# Shaping a nanobody against ribonuclease VapC

The target is ribonuclease VapC from a Treponema species. VapC proteins are the RNA-cleaving toxins of bacterial toxin–antitoxin systems. The site is largely helical, with neighboring loops and strands, and the binder is a 118-residue nanobody.

Target sequence: MKYFLDTNIISYLLQKNVSVQLRLKELIDREDTELYISVVTYYELKRGLIASNSTTKLKALQIILHSYFEVVLMDFDMYERSAQIYVDLKKDGNIIEDDDIFIGATALENDAVLVTNNERHLGRINGLKIEVWN

Starting nanobody: QVQLQESGGGLVQAGGSLRLSCAASGSILSTGATGWYRQAPGKEREFVAAIRSNGRTKYADSVKGRFTISRDNAKNTVYLQMNSLKPEDTAVYYCAVLEDYYLLDAYWGQGTQVTVSS

Predicted structure:
């Protein structure tokens, strides 16, 4: 089973949120689980932590990513899908941020579940499997 | 409480091989993720390789195809087999282990020196 964790979920891990830690541990312990983040999520985390001069959390981020996650780069097909998602959302008056579209498109191209607390916005993307962690 | 001891470093000629060991007290290596990092003089510590509790491995691009990480749970030890060594691999090598309950807390060894001469 493939899972992508979005920026807010990783931020909760860096804040040592107990609920998110327990949910992630359950997935790490499963033999068949593959864990990913989008390169867009990586960028959002890095820019925020660099701007706040959070050297401890930057080190923790690198350890988590090297230990448990694969970072998925955007390829041409993901950008093609992102463009179609944008147009579909615009027709419905439901535009969301480009970064969310990119993250959603990456998960879709990988036939993966996106773990997020932003189901209101990411749930607007057709066909996207979403899991909310409390 | 957790103690990590790296061993297996030394001086080796370019093209040679070394196997590093990271032995831990208790069974922590079977429950978390173990990684190897290295630090050359004047440089920041950088990622080398990691092995997760499910056996999945990850490597830095600079070492792919030359280094292999493995785990022996019976010996509570993680290994880094380093082949085709280059002078650029010269560094202090550290092992780090993520504790099961905290995921973000890592235990570090004291390091073992690897020196690759031309």
């Amino acid at each position: 089973m493939k899972y992508f964790l979005d920026t807010n979920i990783i931020s909760y891990l860096l804040q040592k949120n107990v609920s998110v830690q327990l949910r992630l541990k359950e997935l790490i312990d499963r033999e068949d689980t593959e864990l990913y983040i989008s390169v867009v999520t990586y960028y959002e985390l890095k820019r925020g932590l660099i701007a706040s001069n959070s050297t401890t959390k930057l080190k923790a981020l690198q350890i988590i990513l090297h230990s448990y996650f694969e970072v998925v780069l955007m390829d041409f097909d993901m950008y093609e899908r992102s463009a179609q998602i944008y147009v579909d959302l615009k027709k419905d008056g439901n535009i969301i941020e480009d970064d969310d579209i990119f993250i959603g498109a990456t998960a879709l191209e990988n036939d993966a579940v996106l773990v997020t607390n932003n189901e209101r916005h990411l749930g607007r993307i057709n066909g996207l499997k979403i899991e909310v962690w409390n | 409480q957790v103690q990590l001891q790296e061993s297996g470093g030394g001086l080796v000629q370019a093209g040679g091989s070394l196997r590093l060991s990271c032995a831990a007290s208790g069974s922590i290596l079977s429950t978390g993720a173990t990684g190897w990092y290295r630090q050359a003089p004047g440089k920041e510590r950088e990622f080398v390789a990691a092995i997760r509790s499910n056996g999945r491995t990850k490597y830095a691009d600079s070492v792919k195809g030359r280094f292999t990480i493995s785990r022996d749970n019976a010996k509570n030890t993680v290994y880094l087999q380093m082949n085709s060594l280059k002078p650029e691999d010269t560094a202090v090598y550290y092992c780090a282990v993520l504790e099961d309950y905290y995921l973000l807390d890592a235990y570090w060894g004291q390091g073992t020196q690897v020196t690759v001469s031309s």

Numbering runs sequentially along each chain and follows no antibody convention. The site includes target Leu13 and Lys16, a helical stretch from Gln21 to Ile28, and another from Ile63 to Tyr68, followed by Phe69 and Glu70. All structures and binding outcomes here are computed, not measured. Each trial makes one or more swaps in the incumbent, the best design up to that point.

## Trial 1: Tyr101Pro

Introduced into the binder, Tyr101Pro gives an improved predicted affinity. The old CDR3 tyrosine only grazes target Gln21, whereas proline rests against target Ile28 and Tyr68. Its compact, nonpolar ring plausibly suits that greasy surface. The nanobody also repositions: its Tyr37 reaches target Ile63 and His66, while its Leu103 leaves target Leu24 and Tyr68. Pro101 is carried forward.

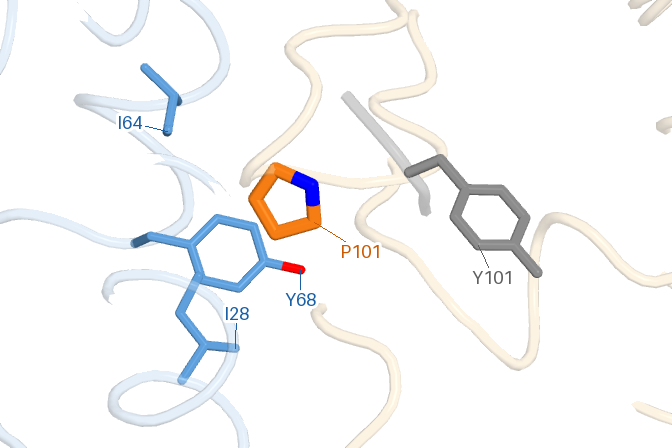
Tyr101Pro near target Ile28, Ile64 and Tyr68, with the old binder overlaid on the new pose, the old side chain gray, the new one orange and target residues blue. Each close-up shows one of several predicted models, with close polar atoms joined by dashes; the text goes by what most predictions agree on, which may be fewer bonds.

## Trial 2: Arg56Tyr + Pro101Asp

There is reason to expect that Arg56Tyr + Pro101Asp makes binding weaker. In CDR2, Arg56 hydrogen-bonds to the backbone of target Glu31, while tyrosine finds no lasting partner. Asp101 likewise gives up proline's contacts with target Ile28 and Tyr68, perhaps because a carboxylate prefers water. Either loss could be responsible, and the incumbent stays.

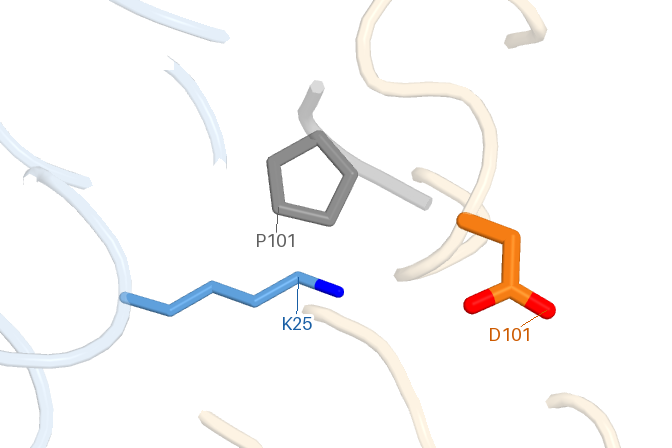
Pro101Asp, shown with target Lys25.

## Trial 3: Tyr102Arg + Leu103Ile

Consider Tyr102Arg + Leu103Ile. Relative to the incumbent, predicted affinity is lowered. Tyr102 lies across target Gln21, Leu24 and Lys25, and Leu103 touches Gln21 and makes a backbone hydrogen bond to target Lys16. Both replacements merely brush Gln21. CDR3 seems to lose its hold on this helix, and the pair is dropped.

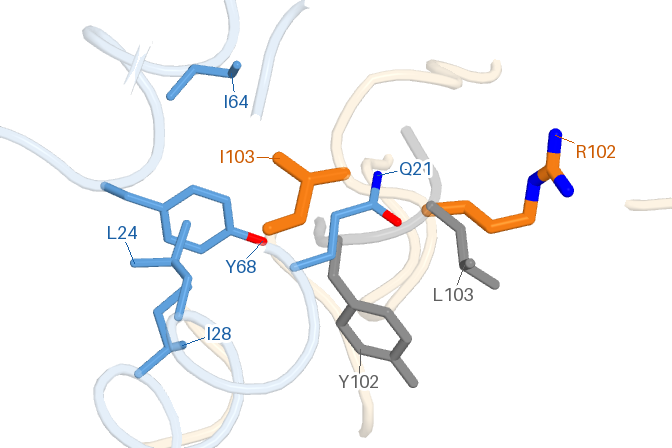
Tyr102Arg + Leu103Ile near target Gln21, Leu24 and Ile28.

## Trial 4: Leu103Tyr + Leu104Ile

Bottom line on Leu103Tyr + Leu104Ile: poorer predicted binding. Tyr103 stays against target Gln21 but lacks the backbone bond to target Lys16. Ile104 retains target Leu13 and Ile64 and trades Leu14 for Ala60. Isoleucine branches closer to the backbone than leucine and may fit this nonpolar patch differently, but its effect is not isolated. Neither swap is kept.

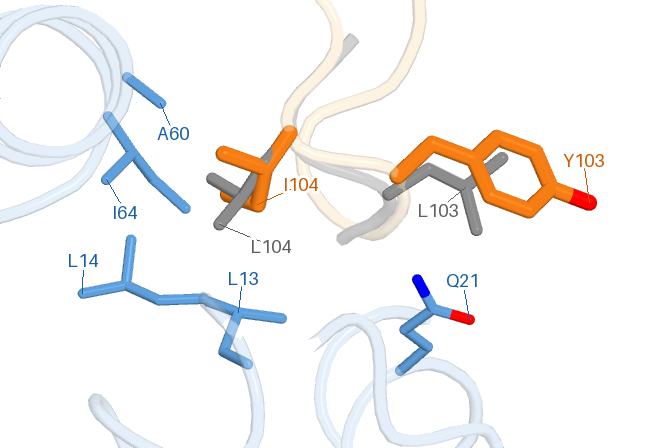
Leu103Tyr + Leu104Ile among target Leu13, Leu14, Gln21, Ala60 and Ile64.

## Trial 5: Pro101Ala

Introduced into the binder, Pro101Ala leaves predicted affinity about the same. Alanine keeps the contact with target Tyr68 and meets Ile64 in place of Ile28, although binder Leu103 loses its contacts with target Lys16 and Gln21. A small nonpolar side chain apparently serves here even without proline's rigidity. With no clear gain, Pro101 remains.

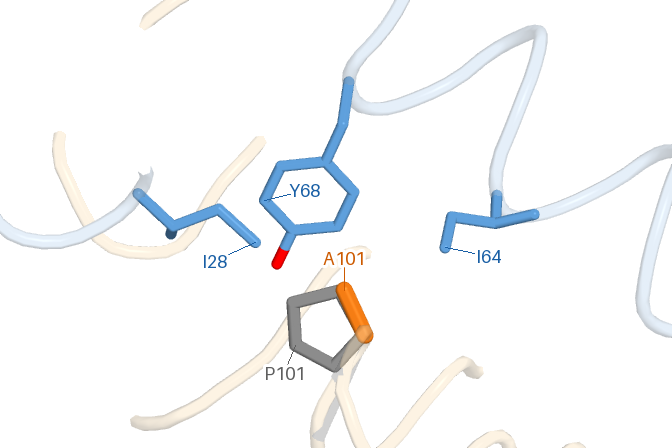
Pro101Ala beside target Ile28, Ile64 and Tyr68.

## Trial 6: Leu103Phe + Ala106Phe

There is reason to expect that Leu103Phe + Ala106Phe makes binding stronger. Phe103 maintains contact with target Gln21, though the backbone bond to Lys16 goes. At position 106, alanine reaches only target Ala60, while phenylalanine covers Ile63 as well. Binder Lys58 gains a hydrogen bond to the backbone of target Leu65, and binder Tyr37 withdraws. Burying more nonpolar surface is a reasonable explanation, although the credit belongs to the pair. Both swaps join the incumbent.

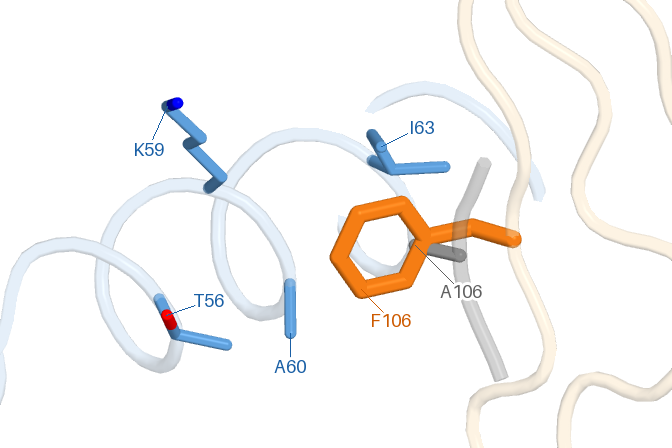
Ala106Phe near target Thr56, Lys59, Ala60 and Ile63.

## Trial 7: Ala33Phe + Tyr102Trp

Consider Ala33Phe + Tyr102Trp. Against the incumbent, predicted affinity is sharply lowered. In the incumbent, Ala33 of CDR1 sits against target Tyr68, and Tyr102 against target Gln21 and Lys25. The variant cannot be placed reliably, so its contacts are unknown. Crowding by the larger rings is only a guess, and both are discarded.

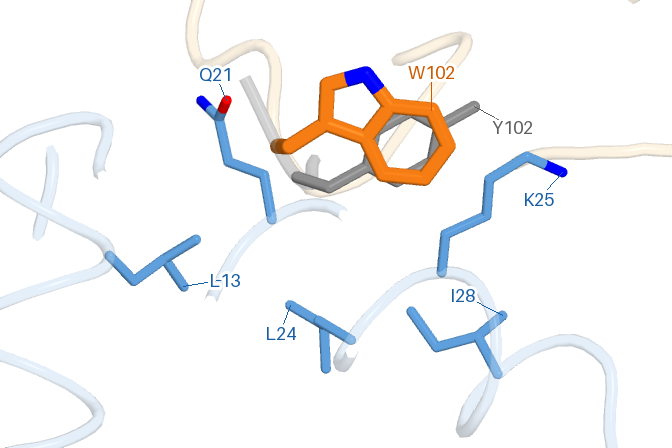
Tyr102Trp with target Gln21, Leu24, Lys25 and Ile28.

## Trial 8: Gly32Ser + Tyr102Arg

Bottom line on Gly32Ser + Tyr102Arg: poorer modelled binding. Ser32 skims target Tyr68, where glycine had no regular contact. Arg102 preserves tyrosine's contacts with target Gln21 and Lys25, including a backbone hydrogen bond to Gln21, while binder Leu104 loses target Leu13. A positive charge beside Lys25 may be unfavorable, but these small contact changes do not settle the cause. The incumbent stands.

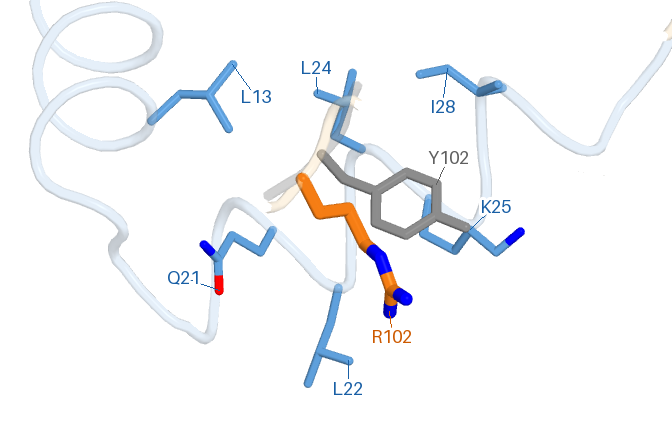
Tyr102Arg near target Gln21, Leu24, Lys25 and Ile28.

## Trial 9: Thr31Gly + Ala33Thr

Introduced into the binder, Thr31Gly + Ala33Thr gives a severely compromised predicted affinity. Position 31 stays clear of the target before and after. Thr33 replaces alanine's nonpolar contact with target Tyr68 with a hydrogen bond, and it touches target Ser67. The contacts do not explain so large a drop, though glycine might loosen CDR1. The pair is set aside.

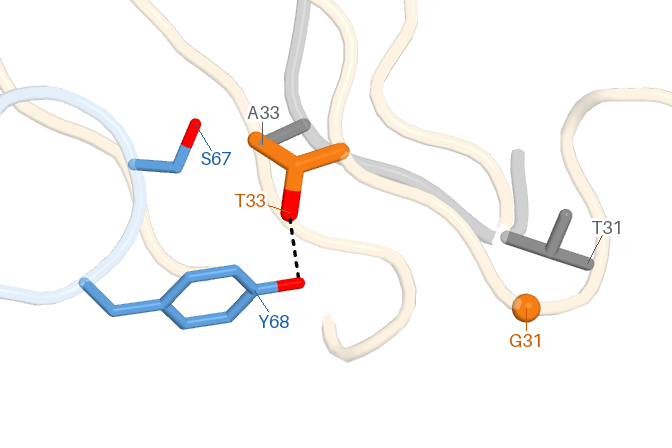
Thr31Gly + Ala33Thr, shown with target Ser67 and Tyr68.

## Trial 10: Ala33Thr

There is reason to expect that Ala33Thr alone makes binding weaker. Threonine leans on target Ser67 and Tyr68 and hydrogen-bonds to the latter, but binder Leu98 loses target Ile64. An added hydrogen bond need not pay for itself, since both partners must first shed water. The milder decline suggests that Thr31Gly adds to the damage in trial 9. Ala33 stays.

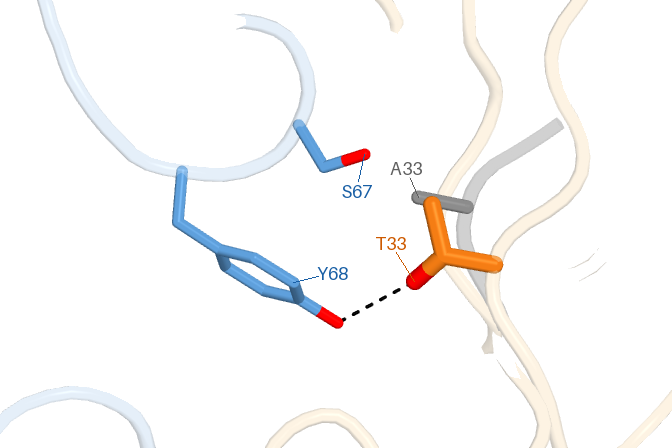
Ala33Thr beside target Ser67 and Tyr68.

## Trial 11: Ala33Thr + Asp100Thr

Consider Ala33Thr + Asp100Thr. Relative to the incumbent, predicted affinity is neither raised nor lowered. Thr33 again touches target Ser67 and hydrogen-bonds to Tyr68, while neither residue at CDR3 position 100 engages the target consistently. Comparison with trial 10 suggests that Asp100Thr offsets the cost of Thr33 indirectly. New framework contacts, including a salt bridge from binder Glu44 to target Lys46, may contribute. The incumbent is retained.

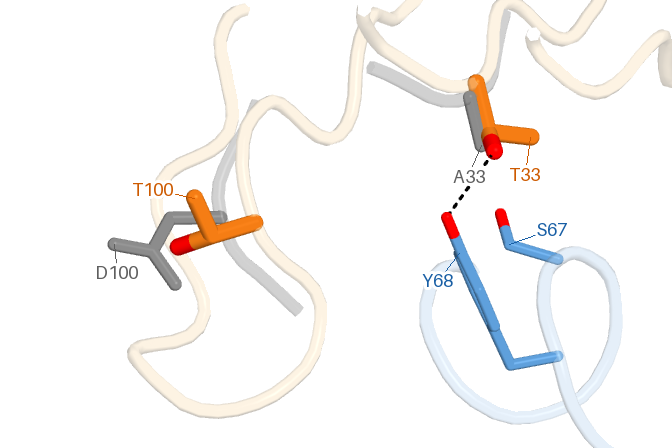
Ala33Thr + Asp100Thr, shown with target Ser67 and Tyr68.

## Trial 12: Lys58Leu + Pro101Asn

Bottom line on Lys58Leu + Pro101Asn: much poorer predicted binding. The incumbent's Lys58, in CDR2, hydrogen-bonds to the backbone of target Leu65 and Phe69, lies against His66 and forms a salt bridge with Glu70. Leucine cannot supply those polar bonds, and asparagine puts a polar group where proline meets target Ile28 and Tyr68. No dependable model of the complex emerges, so both explanations remain inferences. Neither swap survives.

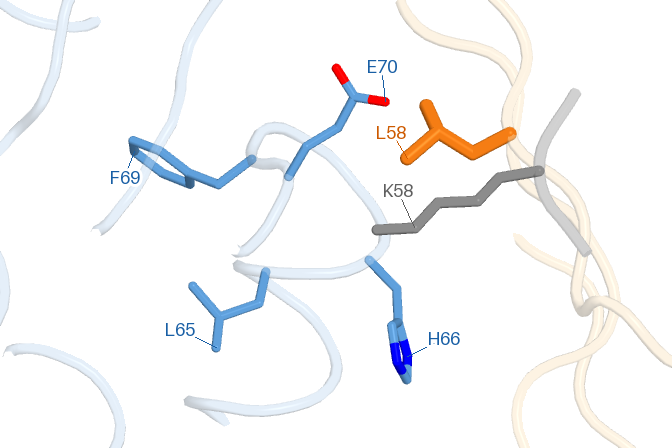
Lys58Leu near target Leu65, His66, Phe69 and Glu70.

## Trial 13: Pro101Leu + Tyr102Arg

Introduced into the binder, Pro101Leu + Tyr102Arg gives a compromised predicted affinity. Leu101 reaches target Leu24 instead of Ile28 and Tyr68. Arg102 holds on to target Gln21 but loses Lys25. Every design with Arg102 so far has fallen behind, which casts suspicion on it, although it always comes with another swap. The incumbent is unchanged.

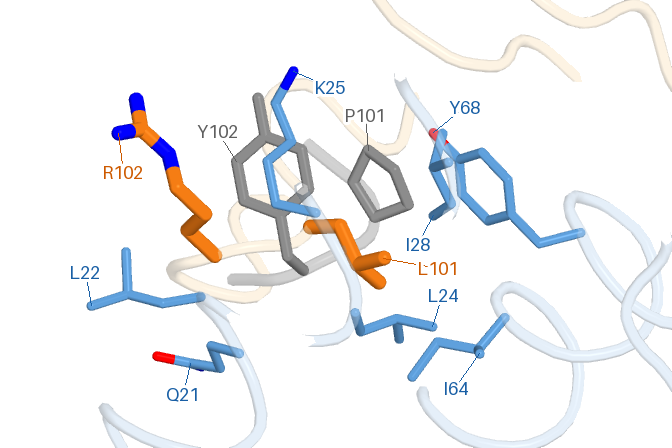
Pro101Leu + Tyr102Arg among target Gln21, Leu24, Lys25, Ile28 and Tyr68.

## Trial 14: Phe103Ser + Phe106Leu

There is reason to expect that Phe103Ser + Phe106Leu makes binding far weaker. Serine makes only glancing contact with target Lys16 and Gln21, where phenylalanine rested against Gln21. Leu106 keeps target Ile63 but loses Ala60. Together with trial 6, this suggests that the site rewards broad nonpolar side chains at one or both positions. The phenylalanines stay.

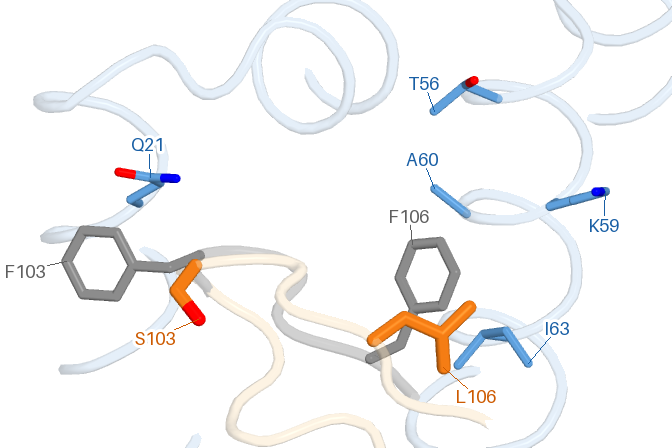
Phe103Ser + Phe106Leu near target Gln21, Ala60 and Ile63.

## Trial 15: Arg52Leu + Leu104Ile

Consider Arg52Leu + Leu104Ile. Compared with the incumbent, expected affinity is lowered. In CDR2, Arg52 hydrogen-bonds to the backbone of target Ser67 and Tyr68, whereas leucine can only lie against them. Ile104 keeps target Ile64 but releases Leu13 and Leu14. A new salt bridge from binder Arg56 to target Glu70 apparently fails to compensate, and the swaps are not adopted.

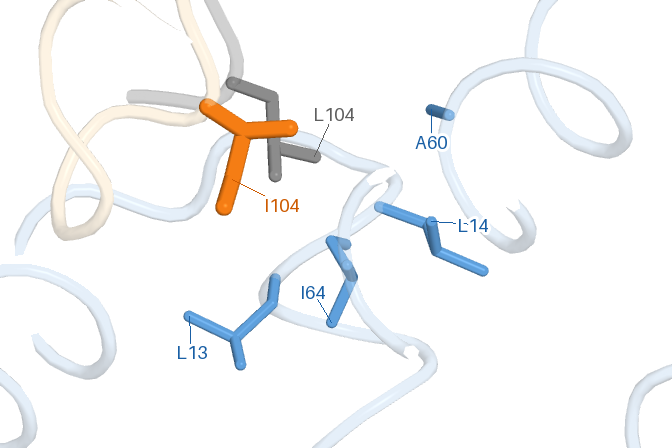
Leu104Ile beside target Leu13, Leu14, Ala60 and Ile64.

## Trial 16: Ala33Lys + Lys58Tyr

Bottom line on Ala33Lys + Lys58Tyr: far poorer computed binding. A long, charged side chain replaces the methyl group next to target Tyr68, and tyrosine removes the charge that pairs with target Glu70. The variant's placement is too uncertain to read contacts from. Crowding at 33 or lost bonds at 58 could each account for the result. The incumbent holds.

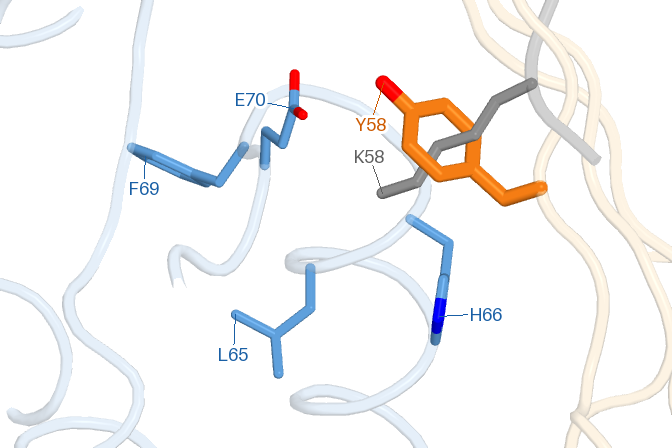
Lys58Tyr near target Leu65, His66, Phe69 and Glu70.

## Trial 17: Gly32Ser + Leu98Asp

Introduced into the binder, Gly32Ser + Leu98Asp gives an improved predicted affinity. Unlike glycine, Ser32 hydrogen-bonds to target Lys25 and touches Tyr68. In CDR3, Asp98 gives up leucine's contacts with target Ile63 and Ile64, but stays against Tyr68 and hydrogen-bonds to it.

The nanobody settles into a new position. Its Phe103 spreads onto target Leu24, Lys25 and Ile28, while its Pro101 leaves Ile28 and Tyr68. The gain may come from this rearrangement as much as from the new bonds. Ser32 also appears in the weaker design of trial 8 and Asp98 is never tested alone, so they are credited and kept together.

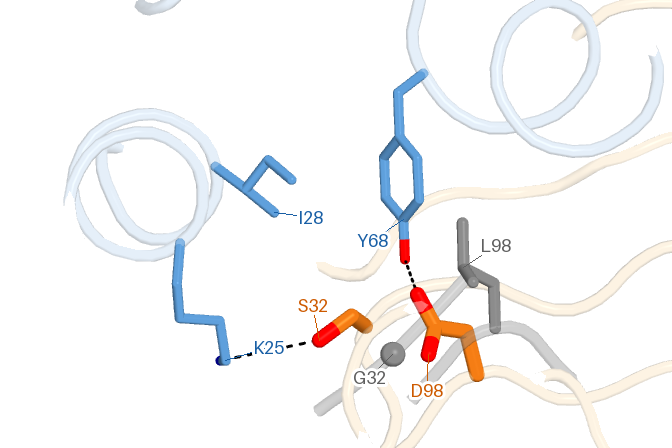
Gly32Ser + Leu98Asp near target Lys25, Ile28 and Tyr68, with the old binder overlaid on the new pose.

## The resulting design

The best design overall comes from trial 17 and carries Gly32Ser + Leu98Asp + Tyr101Pro + Leu103Phe + Ala106Phe. It is predicted to bind far better than the starting nanobody, although its modelled interface is only moderately certain.

Final sequence: QVQLQESGGGLVQAGGSLRLSCAASGSILSTSATGWYRQAPGKEREFVAAIRSNGRTKYADSVKGRFTISRDNAKNTVYLQMNSLKPEDTAVYYCAVDEDPYFLDFYWGQGTQVTVSS

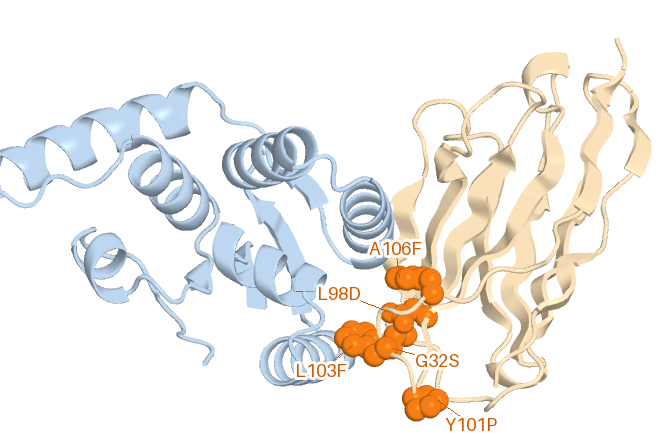
The whole final complex, with the target pale blue, the binder pale orange and the side chains that differ from the start as orange spheres.

## What this target wants from a binder

The predictions favor large nonpolar CDR3 side chains across the two helices. Binder Phe103 covers target Gln21, Leu24, Lys25, Ile28 and Tyr68. Binder Leu104 meets target Gln21, Ile64 and Tyr68, and binder Phe106 joins framework Trp108 against target Ile63. At position 101, a small nonpolar residue does best, although proline's direct contacts disappear in the final pose.

Target Tyr68 is the hub, also met by binder Ser32, Ala33, Arg52 and Asp98. Here the predictions favor a small residue at 33, arginine at 52, and the short polar pair at 32 and 98. Charged groups secure the edges: binder Lys58 bonds to the backbone of target Leu65 and Phe69, and binder Asp105 pairs with target Lys16.

The models argue against bulk at binder position 33, replacing Lys58, glycine at 31, polar residues at 101, arginine at 102, isoleucine at 104, and shrinking both phenylalanines. These warnings come from paired swaps, so they apply most firmly to the combinations tried.